The surface this binder covers is a patch of strands and loops on an excisionase family DNA binding protein from Deinococcus yavapaiensis KR-236. It offers two aromatic rings and several small hydrophobic side chains, with polar and positively charged groups around them.

The target sequence, which may be one domain of the protein: MSDGVPNVLSLSVTADVLGVSYETLRGQADRGHVACVQFTPRGKRWVRREEVERLARMLHVIPDFSHAL

The starting design, an 83-residue minibinder: MEEEEEEEEEELLRVIEAIYRVTSDPSLKEFLANALSEARKAKSRRERIRILQKALTFLASFSDDVALIILRLRRRRRRRRRQ

The predicted pose of the binder on its target:
């Protein structure tokens, strides 16, 4: 079992966790810089926790997973 | 080929719904609910299969148990094709 942190986050929640605007994160995802899953072309995008943590390290931020609860 | 796809869709739905019921992780429930919702909206069986396969492949990266379930489903489907 995990430490209570969600294993998958929507792109919107990911932005909150990282402290960046959704528009900024969406632009990075559109450019292929955020690994995510989308079931349909305009559908919701999902980011696994490991990717959120990778992004946090790249941005030099401490992710605040309280936004994912 | 149409019979094969119908069987694949049915097996994928069964597995996804089973995982949905037993998982205790609310984030995985939400993810799977979204996958099922998008699959129900899809216009073709092939698209529904694609969505469901994508959801399972994503889940397999979290758990060897899920990966084994997917492998077993593919093996069972091959056996059923033979008559």
């Amino acid at each position: 079992m995990s430490d209570g942190v969600p294993n998958v986050l929507s792109l919107s929640v990911t932005a909150d966790v990282l402290g960046v605007s959704y528009e900024t994160l969406r632009g990075q995802a559109d450019r292929g810089h955020v690994a995510c899953v989308q079931f349909t072309p305009r559908g919701k995008r999902w980011v696994r926790r490991e990717e959120v943590e990778r992004l946090a390290r790249m941005l030099h931020v401490i992710p605040d997973f309280s936004h994912a609860l | 080929m149409e019979e094969e796809e119908e069987e694949e869709e049915e097996e994928l739905l069964r597995v996804i719904e089973a995982i949905y019921r037993v998982t205790s992780d609310p984030s995985l429930k939400e993810f799977l609910a979204n996958a099922l919702s998008e699959a129900r909206k899809a216009k073709s069986r092939r698209e529904r299969i694609r969505i469901l396969q994508k959801a399972l492949t994503f889940l397999a990266s979290f758990s060897d148990d899920v990966a084994l379930i997917i492998l077993r489903l593919r093996r069972r489907r091959r056996r059923r094709r033979r008559q």

The binder's second and third helices lie across the target's Val8, Val37, Phe39, Trp46 and Arg48, while a binder loop reaches the target's Asn7. All structures and outcomes here are computed, and none has been measured. Each mutant is compared with the parent sequence, meaning the best design up to that point.

Computationally, the binder carrying Ala55Phe binds far less favorably than the parent sequence. Ala55, in the third helix, rests against the target's Phe39. The mutant has no reliable modelled complex, so the cause is an inference: a second ring may not fit where a methyl group sat.

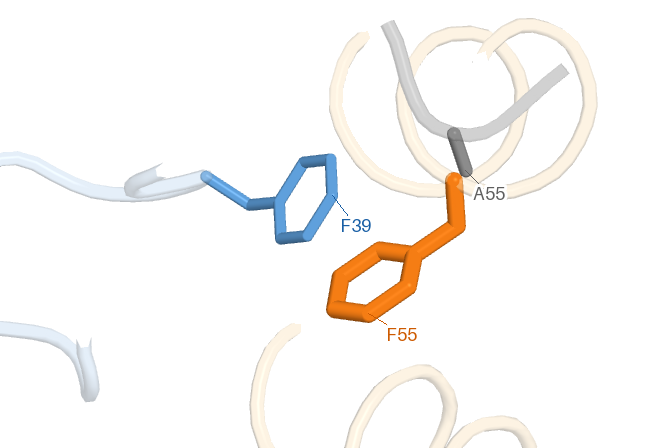
Ala55Phe beside the target's Phe39, with the old side chain in gray, the new one in orange and target residues in blue. Only one of the repeated predictions is pictured each time, with dashes for its possible hydrogen bonds; some don't hold up in repeat predictions, and the text doesn't count them.

When introduced into the second helix, Asn34Gln is predicted to impair binding. Asparagine lies against the target's Trp46 and hydrogen bonds to it. Glutamine, one carbon longer, touches the target's Trp46 and Phe39 but loses the bond, and three contacts elsewhere disappear. The reach of the amide seems to matter.

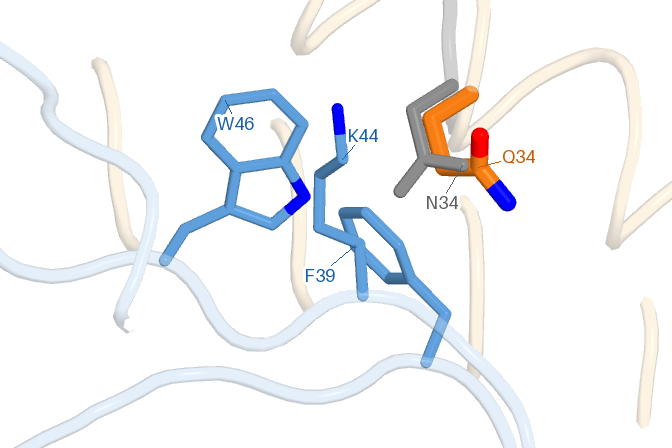
Asn34Gln with the target's Phe39, Lys44 and Trp46.

The Phe62Gln mutant should bind much less avidly than the parent sequence. The third-helix ring lies along the target's Asn7 and Arg48, and with glutamine the model cannot place the binder with confidence. A flexible amide is probably a poor substitute for a broad, flat face beside arginine.

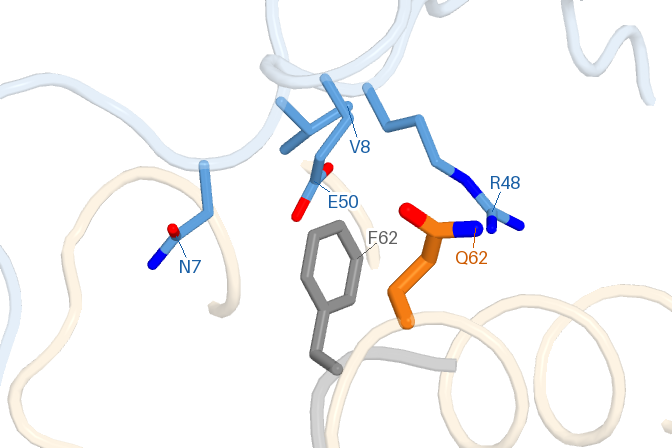
Phe62Gln, overlaid on the parent's pose, with the target's Asn7, Val8, Arg48 and Glu50.

Once Phe58Glu is in the sequence, predicted affinity is far lower. One turn back along the same helix, Phe58 contacts the target's Val8, Val37 and Arg48. Glutamate could in principle pair with the arginine, but no dependable complex emerges. Losing the ring and putting a charge against two valines are both likely to be costly.

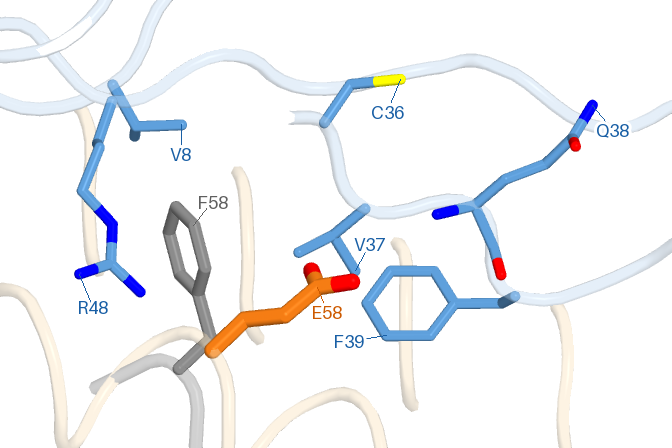
Phe58Glu, overlaid on the parent's pose, with target residues including Val8, Val37 and Arg48.

Binding-wise, the Glu30Asp variant is predicted to be about unchanged. In the second helix, Glu30 forms a salt bridge with the target's Lys44 and leans on its Trp46. The shorter aspartate loses the bridge and only grazes the ring, which suggests that this ion pair contributes little. The starting design remains the parent.

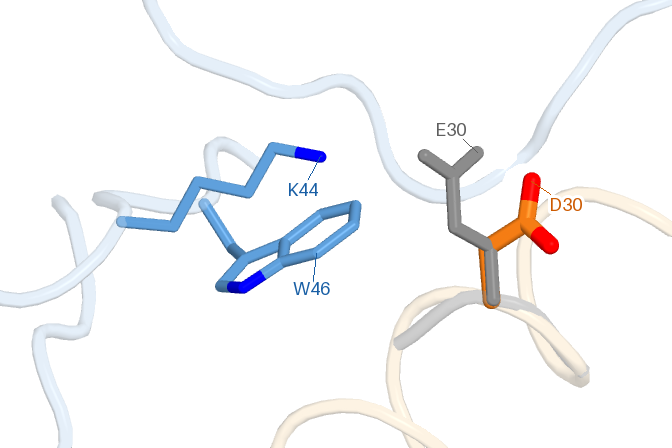
Glu30Asp with the target's Lys44 and Trp46.

In the calculations, Ser61Arg makes binding far less favorable. This third-helix serine hydrogen bonds to the target's Arg48, whereas the mutant finds no convincing pose. Bulk may be the trouble, compounded by two positive charges facing each other.

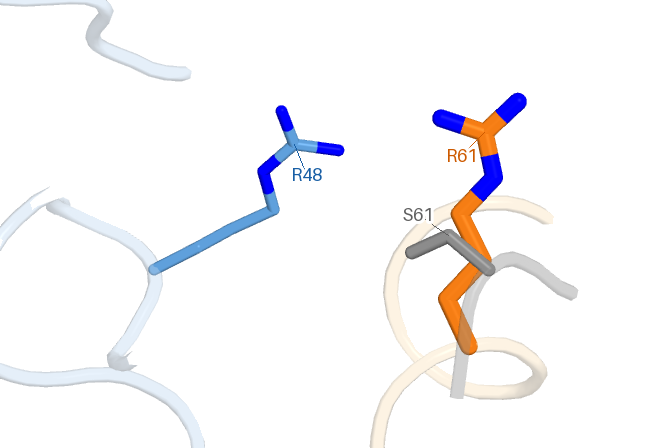
Ser61Arg with the target's Arg48.

Introduced together, Asp25Leu/Ala55Leu are expected to impair binding. In the binder's loop, position 25 trades a hydrogen bond with the target's Asn7 for contact with its Pro6. Leu55 still meets the target's Phe39, but the binder's Ser27 loses its hold on the target's Val8. Either mutation could be responsible.

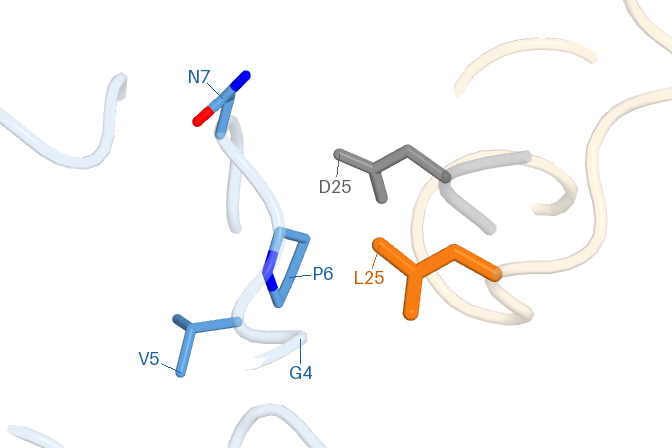
Asp25Leu with the target's Gly4, Val5, Pro6 and Asn7.

The Leu28Val mutant should bind more avidly than the parent sequence. Leu28, in the second helix, presses against the target's Val8. Valine hardly reaches it, but the binder's Phe62 now does, so the smaller side chain may let that ring settle closer. This mutant becomes the parent.

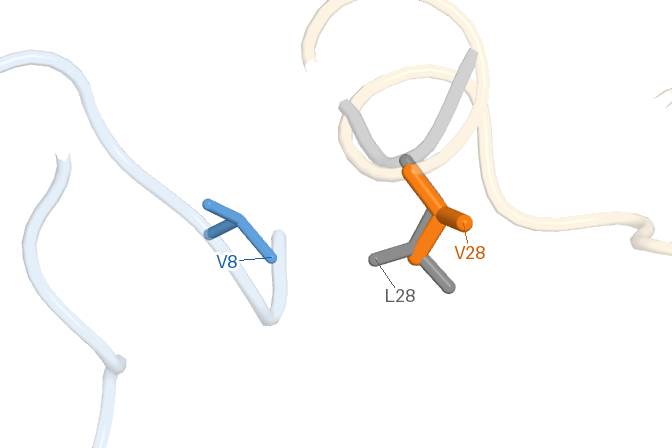
Leu28Val with the target's Val8.

With Val22Glu/Ile70Val added, computed affinity is higher. These positions lie in the first and fourth helices, and neither makes lasting contact with the target before or after. The contacts do not explain the gain, and neither mutation can be credited alone. Both are carried forward.

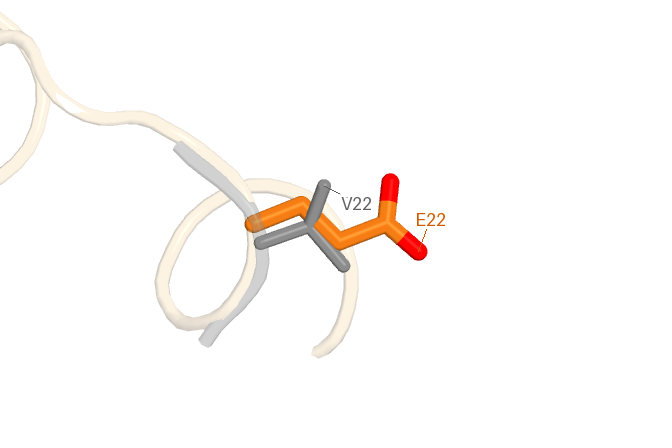
Val22Glu, with no target residue near enough to be drawn.

For predicted binding, the Ser61Leu variant is severely impaired. In the current parent, Ser61 only brushes the target's Arg48, and leucine makes fuller contact with it. More contact need not help: this spot may be poorly suited to a larger, nonpolar side chain.

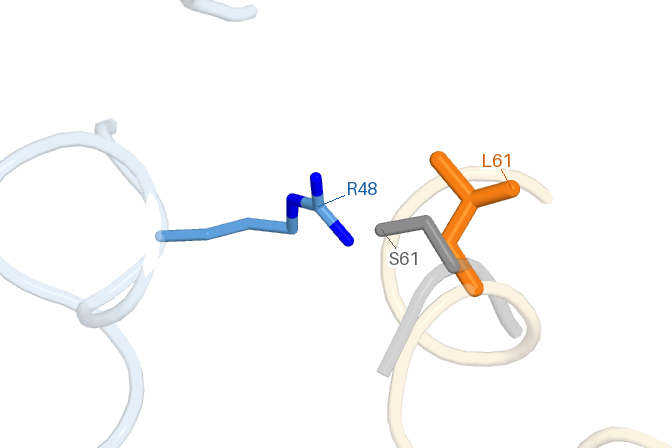
Ser61Leu with the target's Arg48.

Computationally, the binder carrying Ser27Gly compares favorably with the parent sequence. Early in the second helix, serine touches the target's Pro6 and Val8 and hydrogen bonds to the backbone of Asn7 and Val8. Glycine gives up those bonds and just skims the surface. Meanwhile, the binder's Asp25 gains contact with the target's Pro6 and its Asn34 with the target's Phe39, although its Glu38 loses a hydrogen bond to the target's Thr40. Removing the side chain may allow a snugger fit, and Gly27 joins the parent sequence.

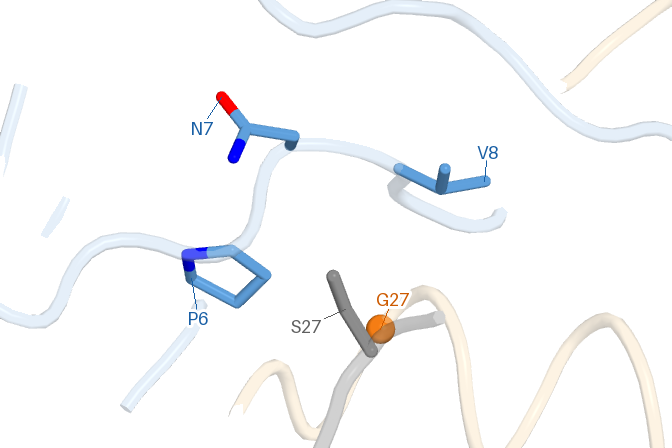
Ser27Gly with the target's Pro6, Asn7 and Val8.

When placed in this binder, Phe31Val/Ser61Leu are predicted to impair binding sharply. Phe31, in the second helix, spans the target's Val8, Val37, Phe39 and Trp46, and valine keeps all but Val37. Leu61, like the serine, scarcely meets the target's Arg48. The earlier single mutant makes leucine a suspect, but this pair cannot divide the blame.

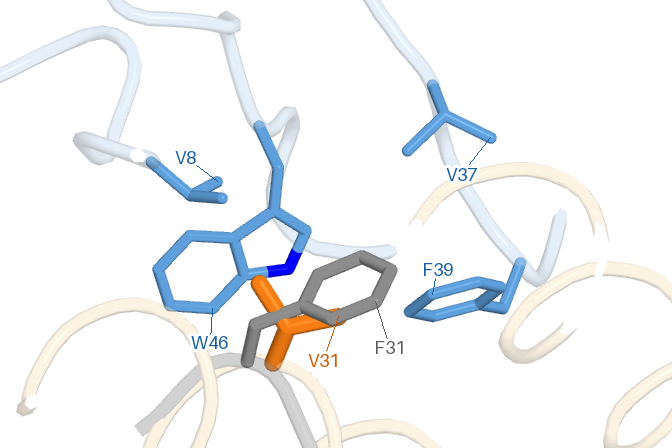
Phe31Val, from the double mutant, with the target's Val8, Val37, Phe39 and Trp46.

The Phe31Val single mutant should bind about as well as the parent sequence. It again loses the target's Val37, and several binder residues let go of the target's Phe39, while new contacts form with its Pro6, Thr40 and Lys44. A smaller hydrophobic residue appears adequate here, though the parent keeps phenylalanine.

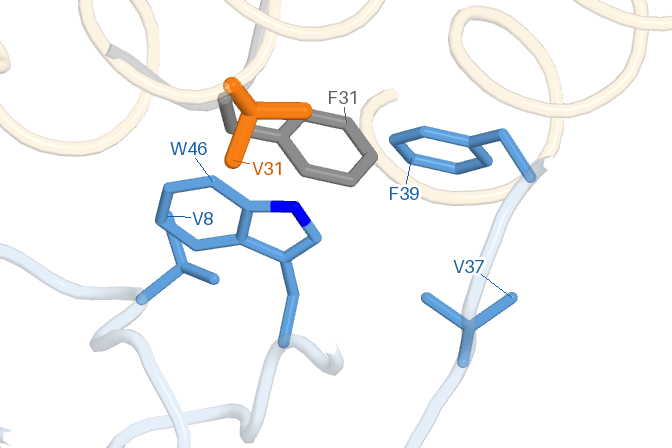
Phe31Val alone, with the target's Val8, Val37, Phe39 and Trp46.

Once Ser61Leu alone is in the current parent, modelled affinity is lower. Both side chains make only glancing contact with the target's Arg48, so the contacts offer no explanation. The result does point to leucine as a contributor to the double mutant's larger drop.

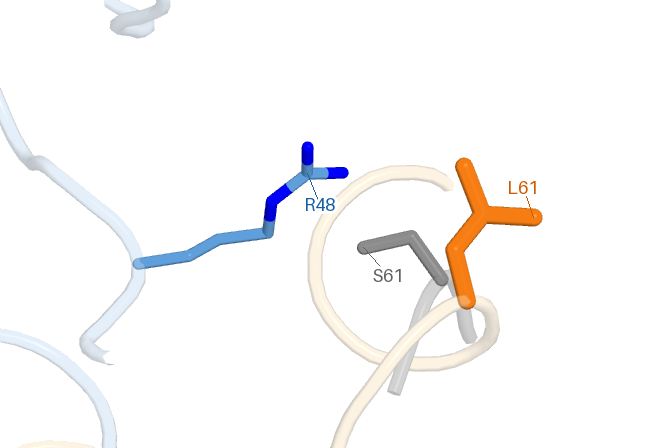
Ser61Leu in the current parent, with the target's Arg48.

Binding-wise, the Arg50Ile variant is computed to be essentially unchanged. This third-helix arginine hydrogen bonded to the backbone of the target's Phe39 in the starting design, but by now it hardly reaches that residue. Isoleucine makes no persistent contact, and apparently there is little to lose. Arg50 stays.

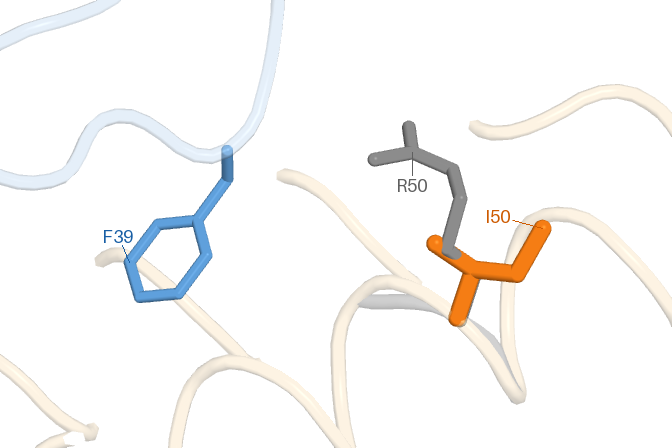
Arg50Ile with the target's Phe39.

In the model, the binder carrying Phe31Gln/Ser61Trp binds far less favorably than the parent sequence and has no trustworthy pose. Glutamine puts a polar group where Phe31 met four hydrophobic target residues, and tryptophan puts a large ring system where serine sat near the target's Arg48. Either could do the damage.

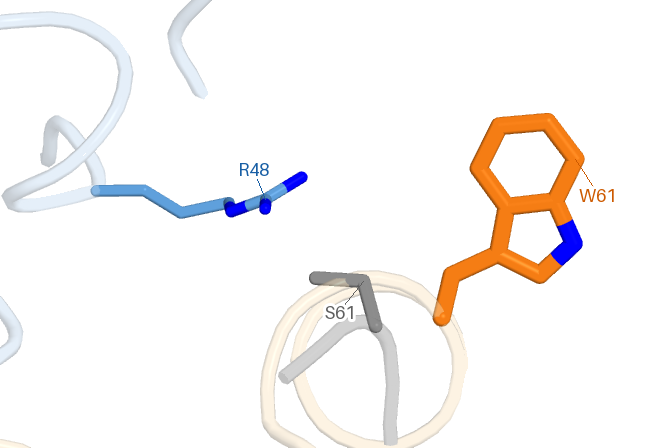
Ser61Trp, overlaid on the parent's pose, with the target's Arg48.

Introducing Asp25Ser is predicted to weaken binding greatly. The loop aspartate touches the target's Pro6 and hydrogen bonds to both the backbone and side chain of its Asn7. Serine holds none of these contacts, probably because it is shorter and lacks the carboxylate. A regained bond between the binder's Glu38 and the target's Thr40 does not compensate.

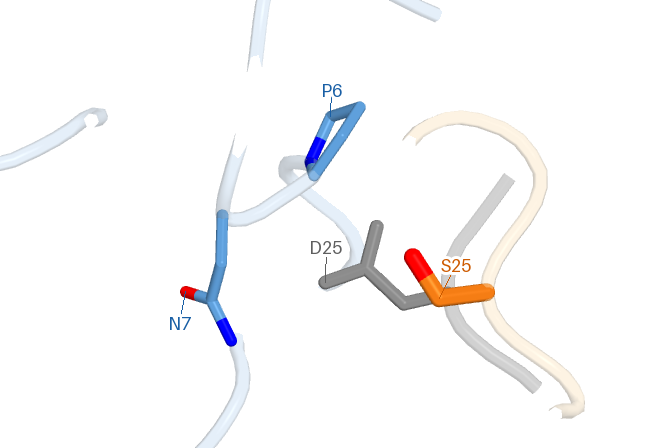
Asp25Ser with the target's Pro6 and Asn7.

The Asn34Lys mutant should bind far less avidly than the parent sequence. Asn34 now touches the target's Phe39 as well as bonding to its Trp46, and with lysine the binder's placement becomes uncertain. Like glutamine, lysine may be too long, and it also brings positive charge near the target's Lys44.

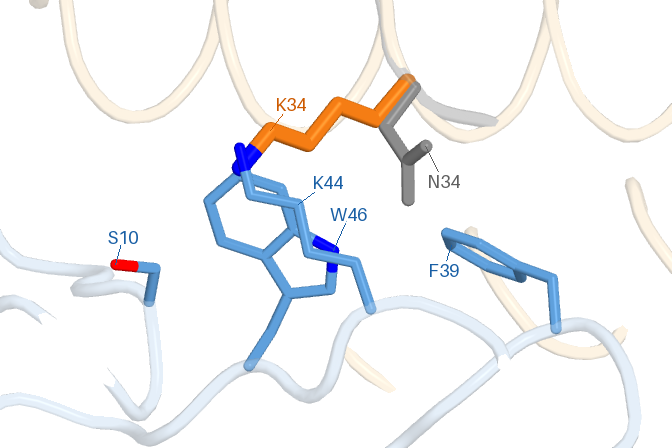
Asn34Lys, overlaid on the parent's pose, with target residues including Phe39, Lys44 and Trp46.

With Glu38Arg/Phe58Leu in the sequence, expected affinity is far lower, and no reliable complex forms in the model. The first mutation reverses a second-helix charge beside the target's Phe39 and Thr40. The second removes a ring that contacts the target's Val8, Val37, Val47 and Arg48. Their effects cannot be separated.

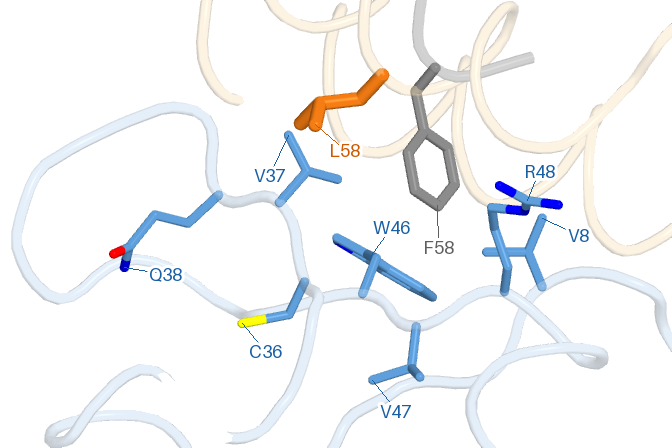
Phe58Leu, overlaid on the parent's pose, with target residues including Val8, Val37, Val47 and Arg48.

The best design overall carries Val22Glu/Ser27Gly/Leu28Val/Ile70Val. It is predicted to bind far better than the starting design, with a confidently modelled interface.

The final sequence: MEEEEEEEEEELLRVIEAIYRETSDPGVKEFLANALSEARKAKSRRERIRILQKALTFLASFSDDVALIVLRLRRRRRRRRRQ

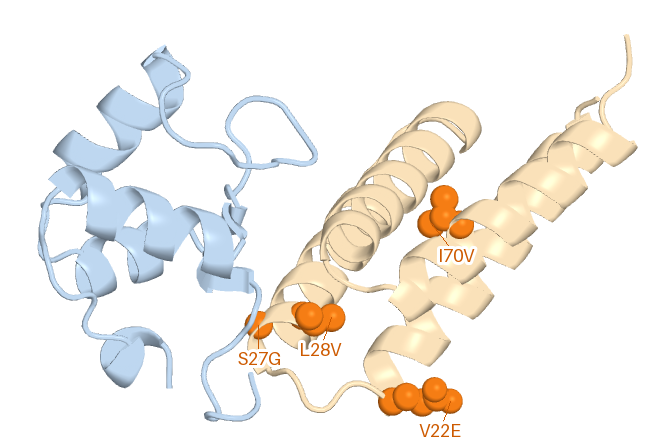
The final complex, with the target in pale blue, the binder in pale orange and side chains that differ from the start as orange spheres.

For this target, the predictions favor a hydrophobic center with short, well-placed polar groups around it. On the binder, that means phenylalanines at 58 and 62 over the target's Val8 and Arg48, and a hydrophobic residue at 31, where either phenylalanine or valine serves. The favored hydrogen bonds run from the binder's Asp25 to the target's Asn7 and from its Asn34 to the target's Trp46. Binder positions 30 and 50 tolerate the changes tried.

Elsewhere on the binder, the predictions favor small side chains: glycine at 27 and valine at 28 near the target's Val8, alanine at 55 against its Phe39, and serine at 61 beside its Arg48. They argue against adding bulk at 55 or 61, lengthening residue 34, giving up the aspartate at 25, or replacing the rings at 58 and 62 with polar side chains.